Student: The target is a bacterial ParE-like toxin from a type II ParDE toxin-antitoxin system.

Toxin sequence: MSRRLLFLPDARREFLSAVALYEEARPGLGAEFARAVEQAAGRALAFPRSGEPSVADTRCVGVAGFPFSLSYRSQGDGALLVLAVARPSRWNYWGGVTRRG

Starting nanobody, numbered sequentially along the chain: QVQLQESGGGLVQAGGSLRLSCAVSGSISSLFFLDWYRQAPGKQRELVASLYSNGITDYADSVKGRFTITRDNAKNTVYLQMNSLKPEDTAVYYCHADRISRSPPRPLLQYWGQGTQVTVSS

Structure prediction before any mutation:
């Protein structure tokens, strides 16, 4: 089974900004965040319907140990599109996610 | 253990200003994200302003240019300066913070205040 994970430019920017933010707070913490994001994305790839349903045919999966979630949508070719890497405090992020992708 | 307590709410006429304060018990420097939320009657709680540990701020579109989030580490206090208030700003305002655990395992450490009412009359 072919698996592809694609980050929209906005989601990539959010991810890298958060990595930098955590690394600045403590050396190595940015790497921990990146690994947690990879694990969350891996779960979404393996079980696309396990994420919390949201608007515009999107789903959310939490980033374990960090106050972030991935917002994603299934592509017709078997890929997952990560639309956002955002804090849970942005529970209505779907407004911006609706305009992405 | 961190506790958050809001103050400074009240009744104000449209066009007026208020400054909310959030007193932090414990060290404010251990808090990674400092936020203000609000919840109007019959609506979902929404993020209004965020202050990151590196000084970056972010605001909901509805308050950009009118609200400013700041902190004073010496006073262990987070502020929300609210200018040009509108009736739609009427809500209970909540202080919120995230803390990063020093070592694994890293449970999600979040703290909420009890809220302070802001009422903007027309």

Every structure here, and every gain, loss or lack of change, is a computational estimate rather than a measurement.

What does F32->V + R102->Q do to the nanobody?

Tutor: The calculation disfavors it. In the starting design, F32 in CDR1 rests against the toxin's helical L21, Y22 and A25, while R102 in CDR3 only grazes the toxin's R26. Valine offers less hydrophobic surface, but the mutant has no reliable pose, so neither mutation can be singled out. The starting sequence remains our working design.

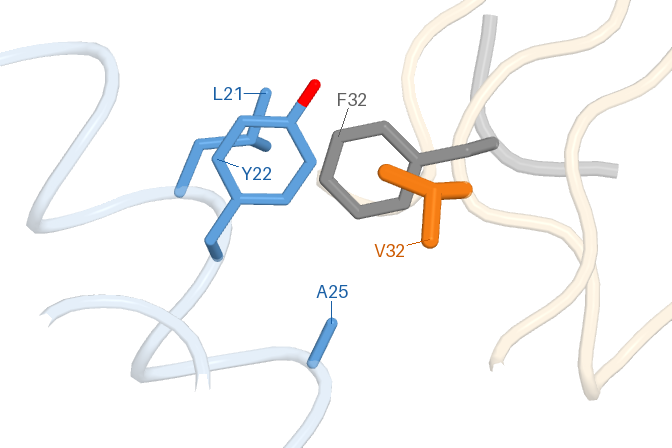
F32->V near the toxin's L21, Y22 and A25, with the old side chain gray, the new one orange and target residues blue. Only one of the repeated predictions is pictured each time, with dashes for its possible hydrogen bonds; a bond that most other predictions lack is treated as absent in the text.

Student: And F32->L + D35->E?

Tutor: Predicted affinity is lower, so the working design stands. Besides replacing the ring at 32, this lengthens the CDR1 aspartate that forms a salt bridge with the toxin's R87. Glutamate keeps the charge but might misplace it; without a dependable pose, that is only a guess.

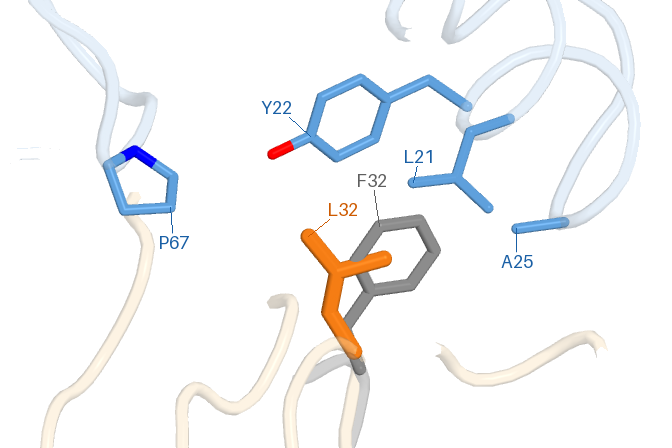
F32->L laid onto the earlier pose, near the toxin's L21, Y22, A25 and P67.

Student: What about L31->I + F32->V + I100->V?

Tutor: This is predicted to be beneficial and becomes the working design. Position 31 makes no lasting contact either way. V32 keeps the toxin's L21 and Y22 but leaves A25, and V100 in CDR3 trades the toxin's Y22 for R26 while keeping L29.

The pose shifts: the nanobody's P107 reaches the toxin's G65 and F66, and L108 reaches Y22. The nanobody's D98 draws back from the toxin's P67, and R106 leaves L29 and the like-charged R26. Smaller side chains may allow a seating with less repulsion, though the three mutations share the credit.

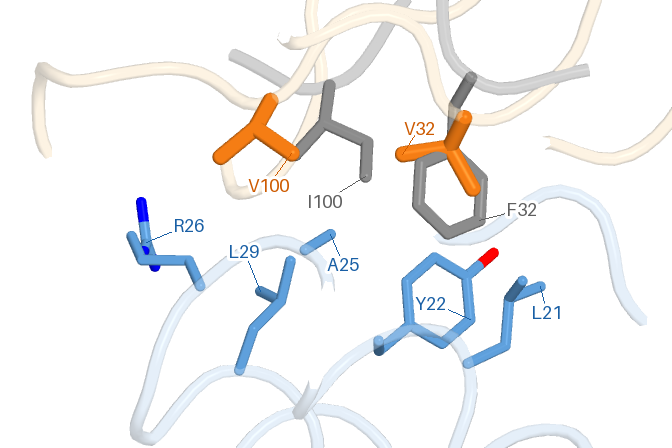
F32->V and I100->V among the toxin's L21, Y22, A25, R26 and L29.

Student: How does I28->V + R102->Q fare?

Tutor: The predicted effect is positive, and both are carried forward. Position 28 in CDR1 has no stable contact, and Q102 skims the toxin's R26 as arginine did. Removing a positive charge there could help, but the contacts don't explain the gain. Both mutations of the first mutant are now in the working design, so context evidently matters.

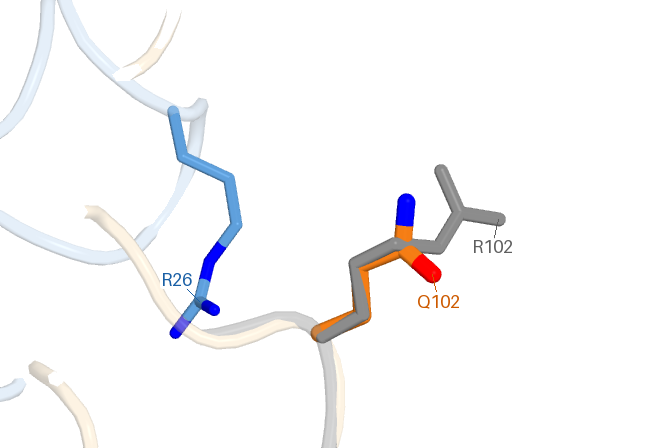
R102->Q beside the toxin's R26.

Student: What happens with F33->W + S101->W?

Tutor: It is strongly disfavored, and we keep neither. F33 in CDR1 nestles among the toxin's L21, Y22, P67, F68 and R87, and S101 in CDR3 makes a backbone hydrogen bond with the toxin's R26. No convincing pose emerges. Tryptophan may crowd either site.

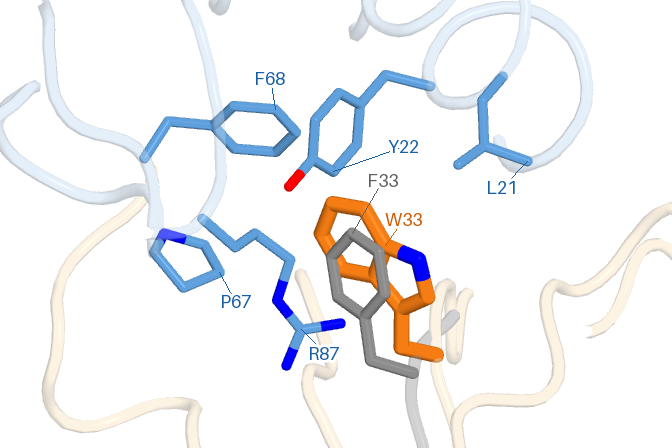
F33->W among the toxin's L21, Y22, P67, F68 and R87.

Student: And S50->Q + V100->L + S101->T?

Tutor: Predicted affinity is much lower, leaving the working design unchanged. S50 in CDR2 hydrogen-bonds to the toxin's R87, while V100 and S101 sit against the toxin's R26, with V100 also on L29. Each replacement is larger, so crowding is plausible, but the pose is too uncertain to locate the problem.

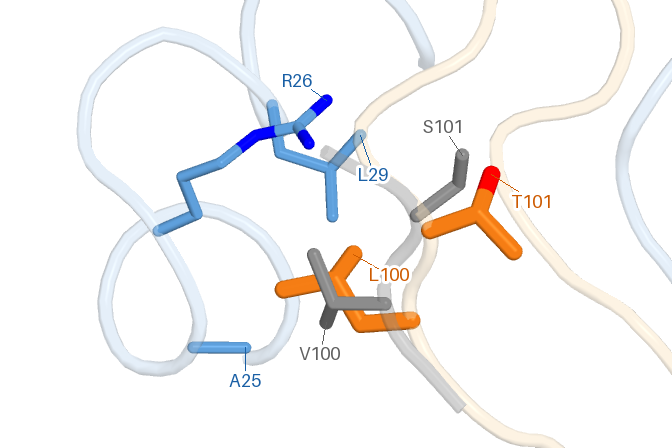
V100->L and S101->T near the toxin's A25, R26 and L29.

Student: What does L34->N + P105->R do?

Tutor: The calculation favors it, and it becomes the working design. Neither position, in CDR1 and CDR3 respectively, holds a steady contact before or after. Instead, the framework's Y37 and R45 now meet the toxin's W91, with R45 adding a backbone-to-backbone hydrogen bond. The nanobody's V32 loses the toxin's Y22, and P107 loses G65. The benefit seems indirect, perhaps through altered loop shape.

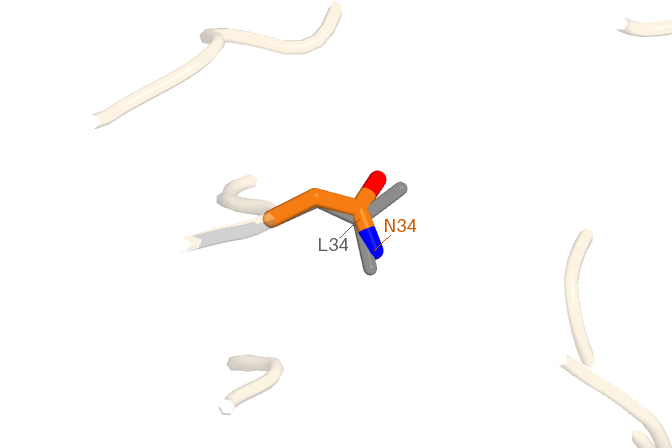
L34->N with the old binder laid onto the new pose and no target residue near enough to draw.

Student: How about Q102->G + Q110->D?

Tutor: This is predicted to be deleterious and is set aside. These CDR3 glutamines lose their faint contacts with the toxin's R26 and R99, respectively. The nanobody's Y52 gains the toxin's L21, but Y37 and R45 let go of W91. Losing that framework grip may be the main cost.

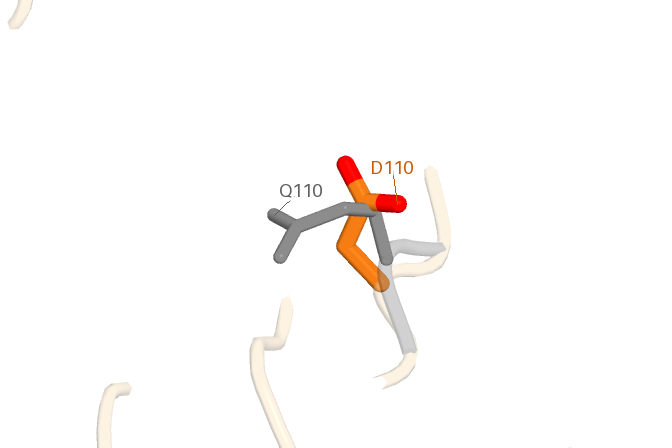
Q110->D with the old binder laid onto the new pose and no target residue near enough to draw.

Student: What about D35->Y + S50->Q?

Tutor: The predicted effect is strongly negative, so both are dropped. Y35 lies against the toxin's R87 and hydrogen-bonds to it, but the salt bridge is gone, and Q50 loses serine's hydrogen bond to that arginine. The nanobody's F33 slips from the toxin's P67 and R87 toward A18, Y37 loses W91, and Y52 gains S17 and L21. I infer that R87 is better served by a short acid and a small hydroxyl.

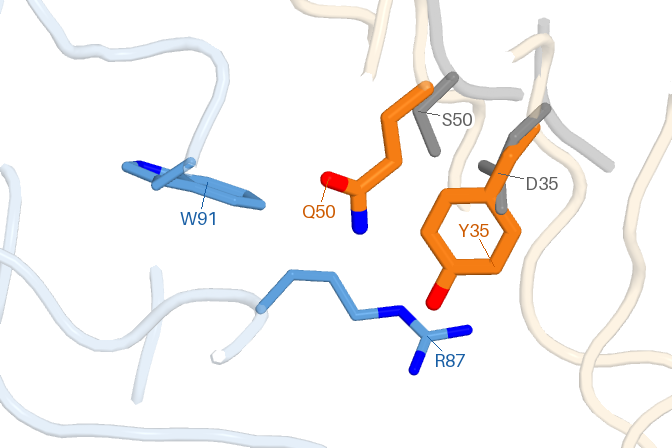
D35->Y and S50->Q with the toxin's R87 and W91.

Student: And V100->I + P107->D?

Tutor: The calculation heavily disfavors it, and the working design stays. V100 now fits against the toxin's A25, R26 and L29, and P107 also leans on L29. The mutant has no trustworthy pose. Isoleucine was accommodated in the starting design, so I suspect the aspartate, which replaces a rigid ring with a charge beside a leucine, but this pair cannot prove it.

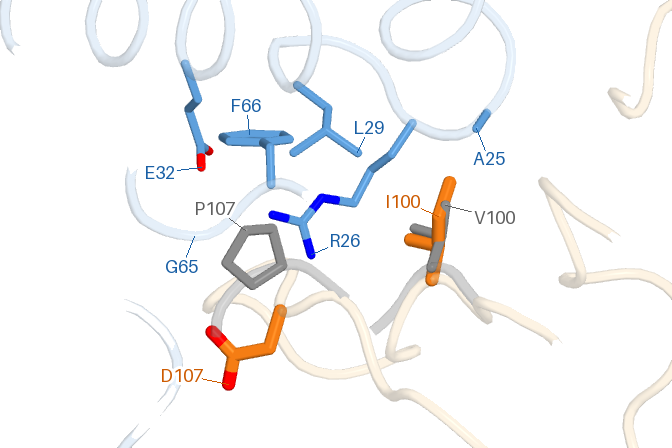
V100->I and P107->D laid onto the earlier pose, near the toxin's A25, R26, L29, E32, G65 and F66.

Student: What comes of P104->S + Q110->D?

Tutor: It is predicted to be neutral and isn't adopted. Serine at 104 in CDR3 brushes the toxin's R26 just as proline did, and D110 again loses the faint contact with the toxin's R99. Since Q110->D is tolerated here, the earlier loss may owe more to Q102->G, or to that combination.

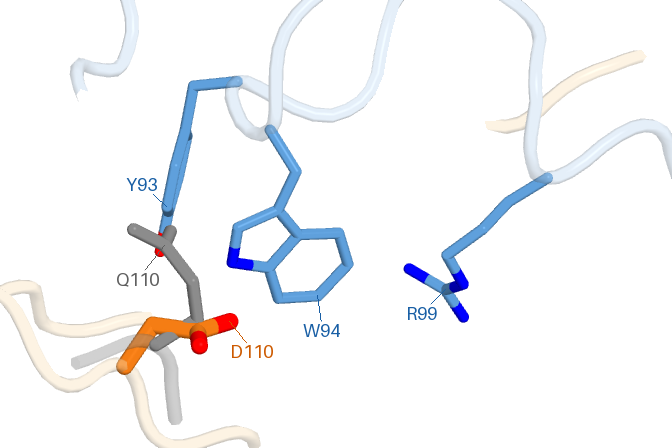
Q110->D near the toxin's Y93, W94 and R99.

Student: How does D98->T + R106->Y turn out?

Tutor: Predicted affinity is higher, making this the working design. In CDR3, D98 only grazes the toxin's P67, and T98 grazes W94 instead. R106 hardly reaches the toxin's R99, whereas Y106 settles against V97. The nanobody's Y52 replaces N54 on the toxin's L21, and R45 loses its packing with W91. Trading a positive charge near an arginine for a ring against a valine plausibly helps, though threonine may contribute too.

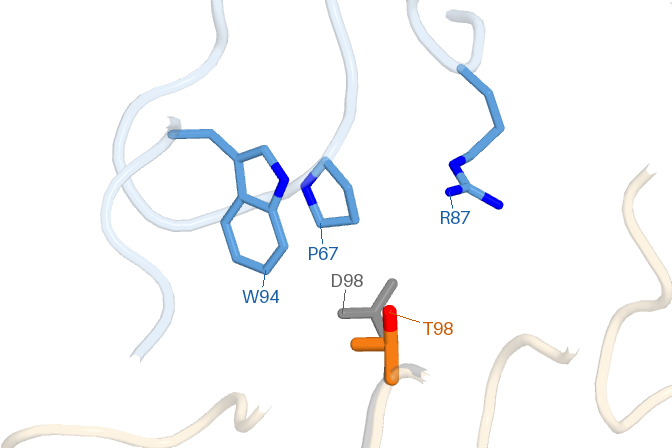
D98->T near the toxin's P67, R87 and W94.

Student: And S50->R + Y106->F?

Tutor: The predicted effect is sharply negative, with no credible pose, so neither is kept. Phenylalanine retains the ring that meets the toxin's V97, losing only a hydroxyl. Arginine at 50 seems the likelier cause, putting bulk and positive charge where serine bonds to the toxin's R87. Every mutant enlarging S50 so far is strongly disfavored, though each carries other mutations.

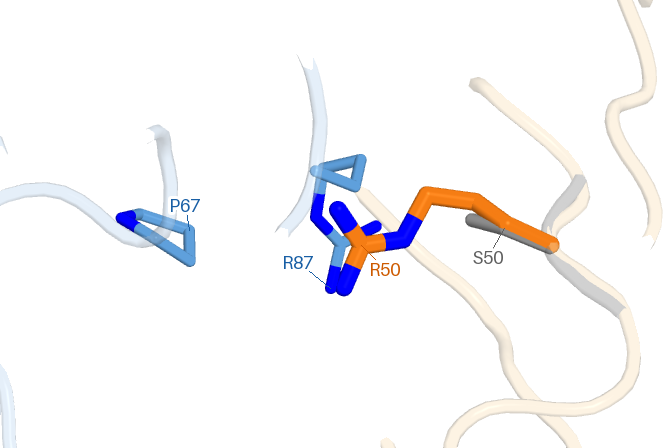
S50->R laid onto the earlier pose, near the toxin's P67 and R87.

Student: What does F33->M + I56->T do?

Tutor: Predicted affinity is essentially unchanged, and the working design stays. M33 keeps the toxin's Y22 and P67 but gives up L21, F68 and R87, while T56 in CDR2 loses a glancing contact with the toxin's S17. The nanobody's Y37 gains a hydrogen bond to the toxin's R87, and N54 regains L21, which may compensate. A ring at 33 appears not to be essential.

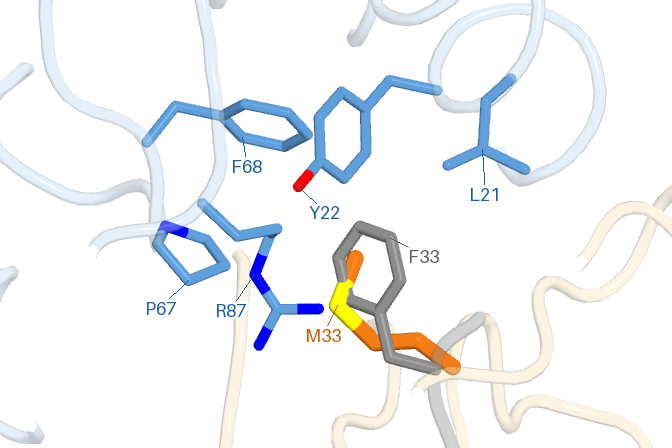
F33->M among the toxin's L21, Y22, P67, F68 and R87.

Student: What about Q102->R + S103->G?

Tutor: The calculation finds little difference, so we don't carry it forward. Position 102 stays at the fringe of the toxin's R26. G103 loses serine's backbone hydrogen bond with that residue, while the nanobody's T98 closes in on the toxin's W94. These may offset each other, and restoring the arginine weakens the case that its charge matters much.

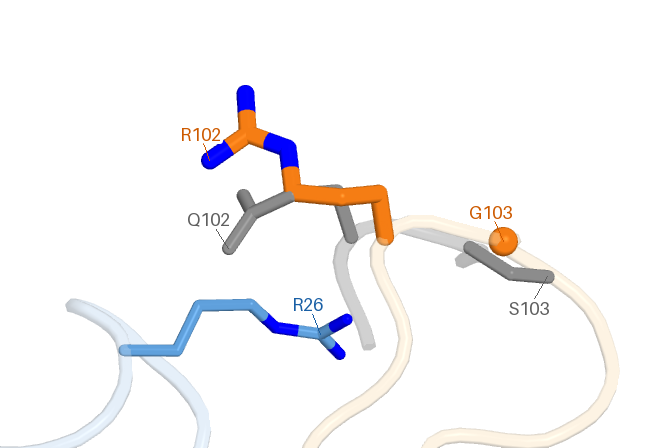
S103->G and Q102->R beside the toxin's R26.

Student: And N54->W + P104->Y + L108->F?

Tutor: This is predicted to be highly deleterious and is discarded. N54 in CDR2 lightly touches the toxin's S17 and L21, and P104 is marginal to R26. L108, however, is tucked among the toxin's Y22, F66 and W94, with a backbone-to-backbone hydrogen bond to V97. A ring could overfill that site, but three enlargements and no reliable pose leave the cause open.

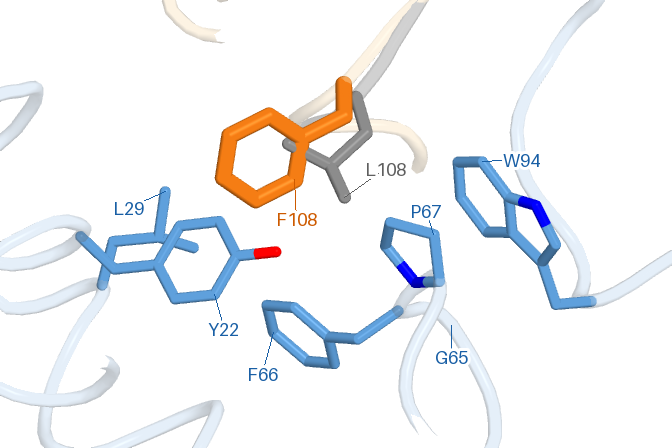
L108->F laid onto the earlier pose, among the toxin's Y22, L29, G65, F66, P67 and W94.

Student: Which design is best overall?

Tutor: The working design, carrying I28->V + L31->I + F32->V + L34->N + D98->T + I100->V + R102->Q + P105->R + R106->Y. Its predicted affinity is far higher than the starting design's, and its interface is modelled with confidence.

Final sequence: QVQLQESGGGLVQAGGSLRLSCAVSGSVSSIVFNDWYRQAPGKQRELVASLYSNGITDYADSVKGRFTITRDNAKNTVYLQMNSLKPEDTAVYYCHATRVSQSPRYPLLQYWGQGTQVTVSS

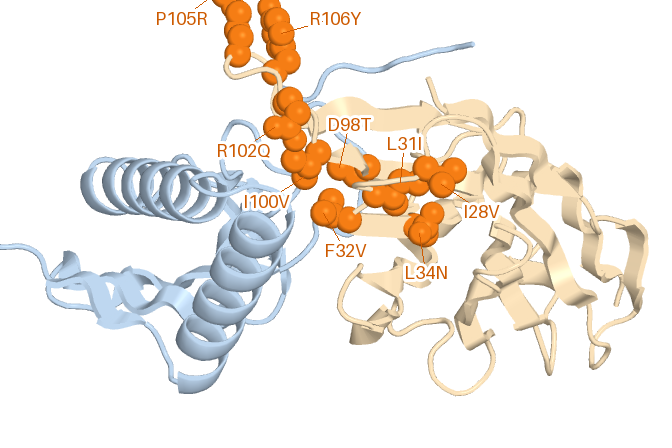
The final complex, with the toxin pale blue, the nanobody pale orange and side chains that differ from the start as orange spheres.

Student: So what does this toxin want from a binder?

Tutor: The predictions favor moderately sized hydrophobic side chains on its L21-to-L29 face: the nanobody's V32, V100 and P107, with phenylalanine or perhaps methionine at 33. They favor meeting the toxin's R87 with the nanobody's short acidic D35 and small polar S50, flanked by the Y52 ring, and keeping S101 for its backbone bond with the toxin's R26.

The toxin's C-terminal stretch takes both packing and backbone hydrogen bonds. The framework's Y37, R45 and W112 hold the toxin's W91, while Q44 and L47 bond to R90 and S89. In CDR3, an aromatic Y106 covers the toxin's V97, L108 fits among Y22, F66 and W94, and the backbones of L108 and Q110 pair with V97.

The predictions argue against enlarging nanobody position 50 or making it positive, replacing D35, putting a charge at 107, or placing bulkier rings at 33, 101 or 108. Those warnings all come from combined mutations, so each is provisional for any single position.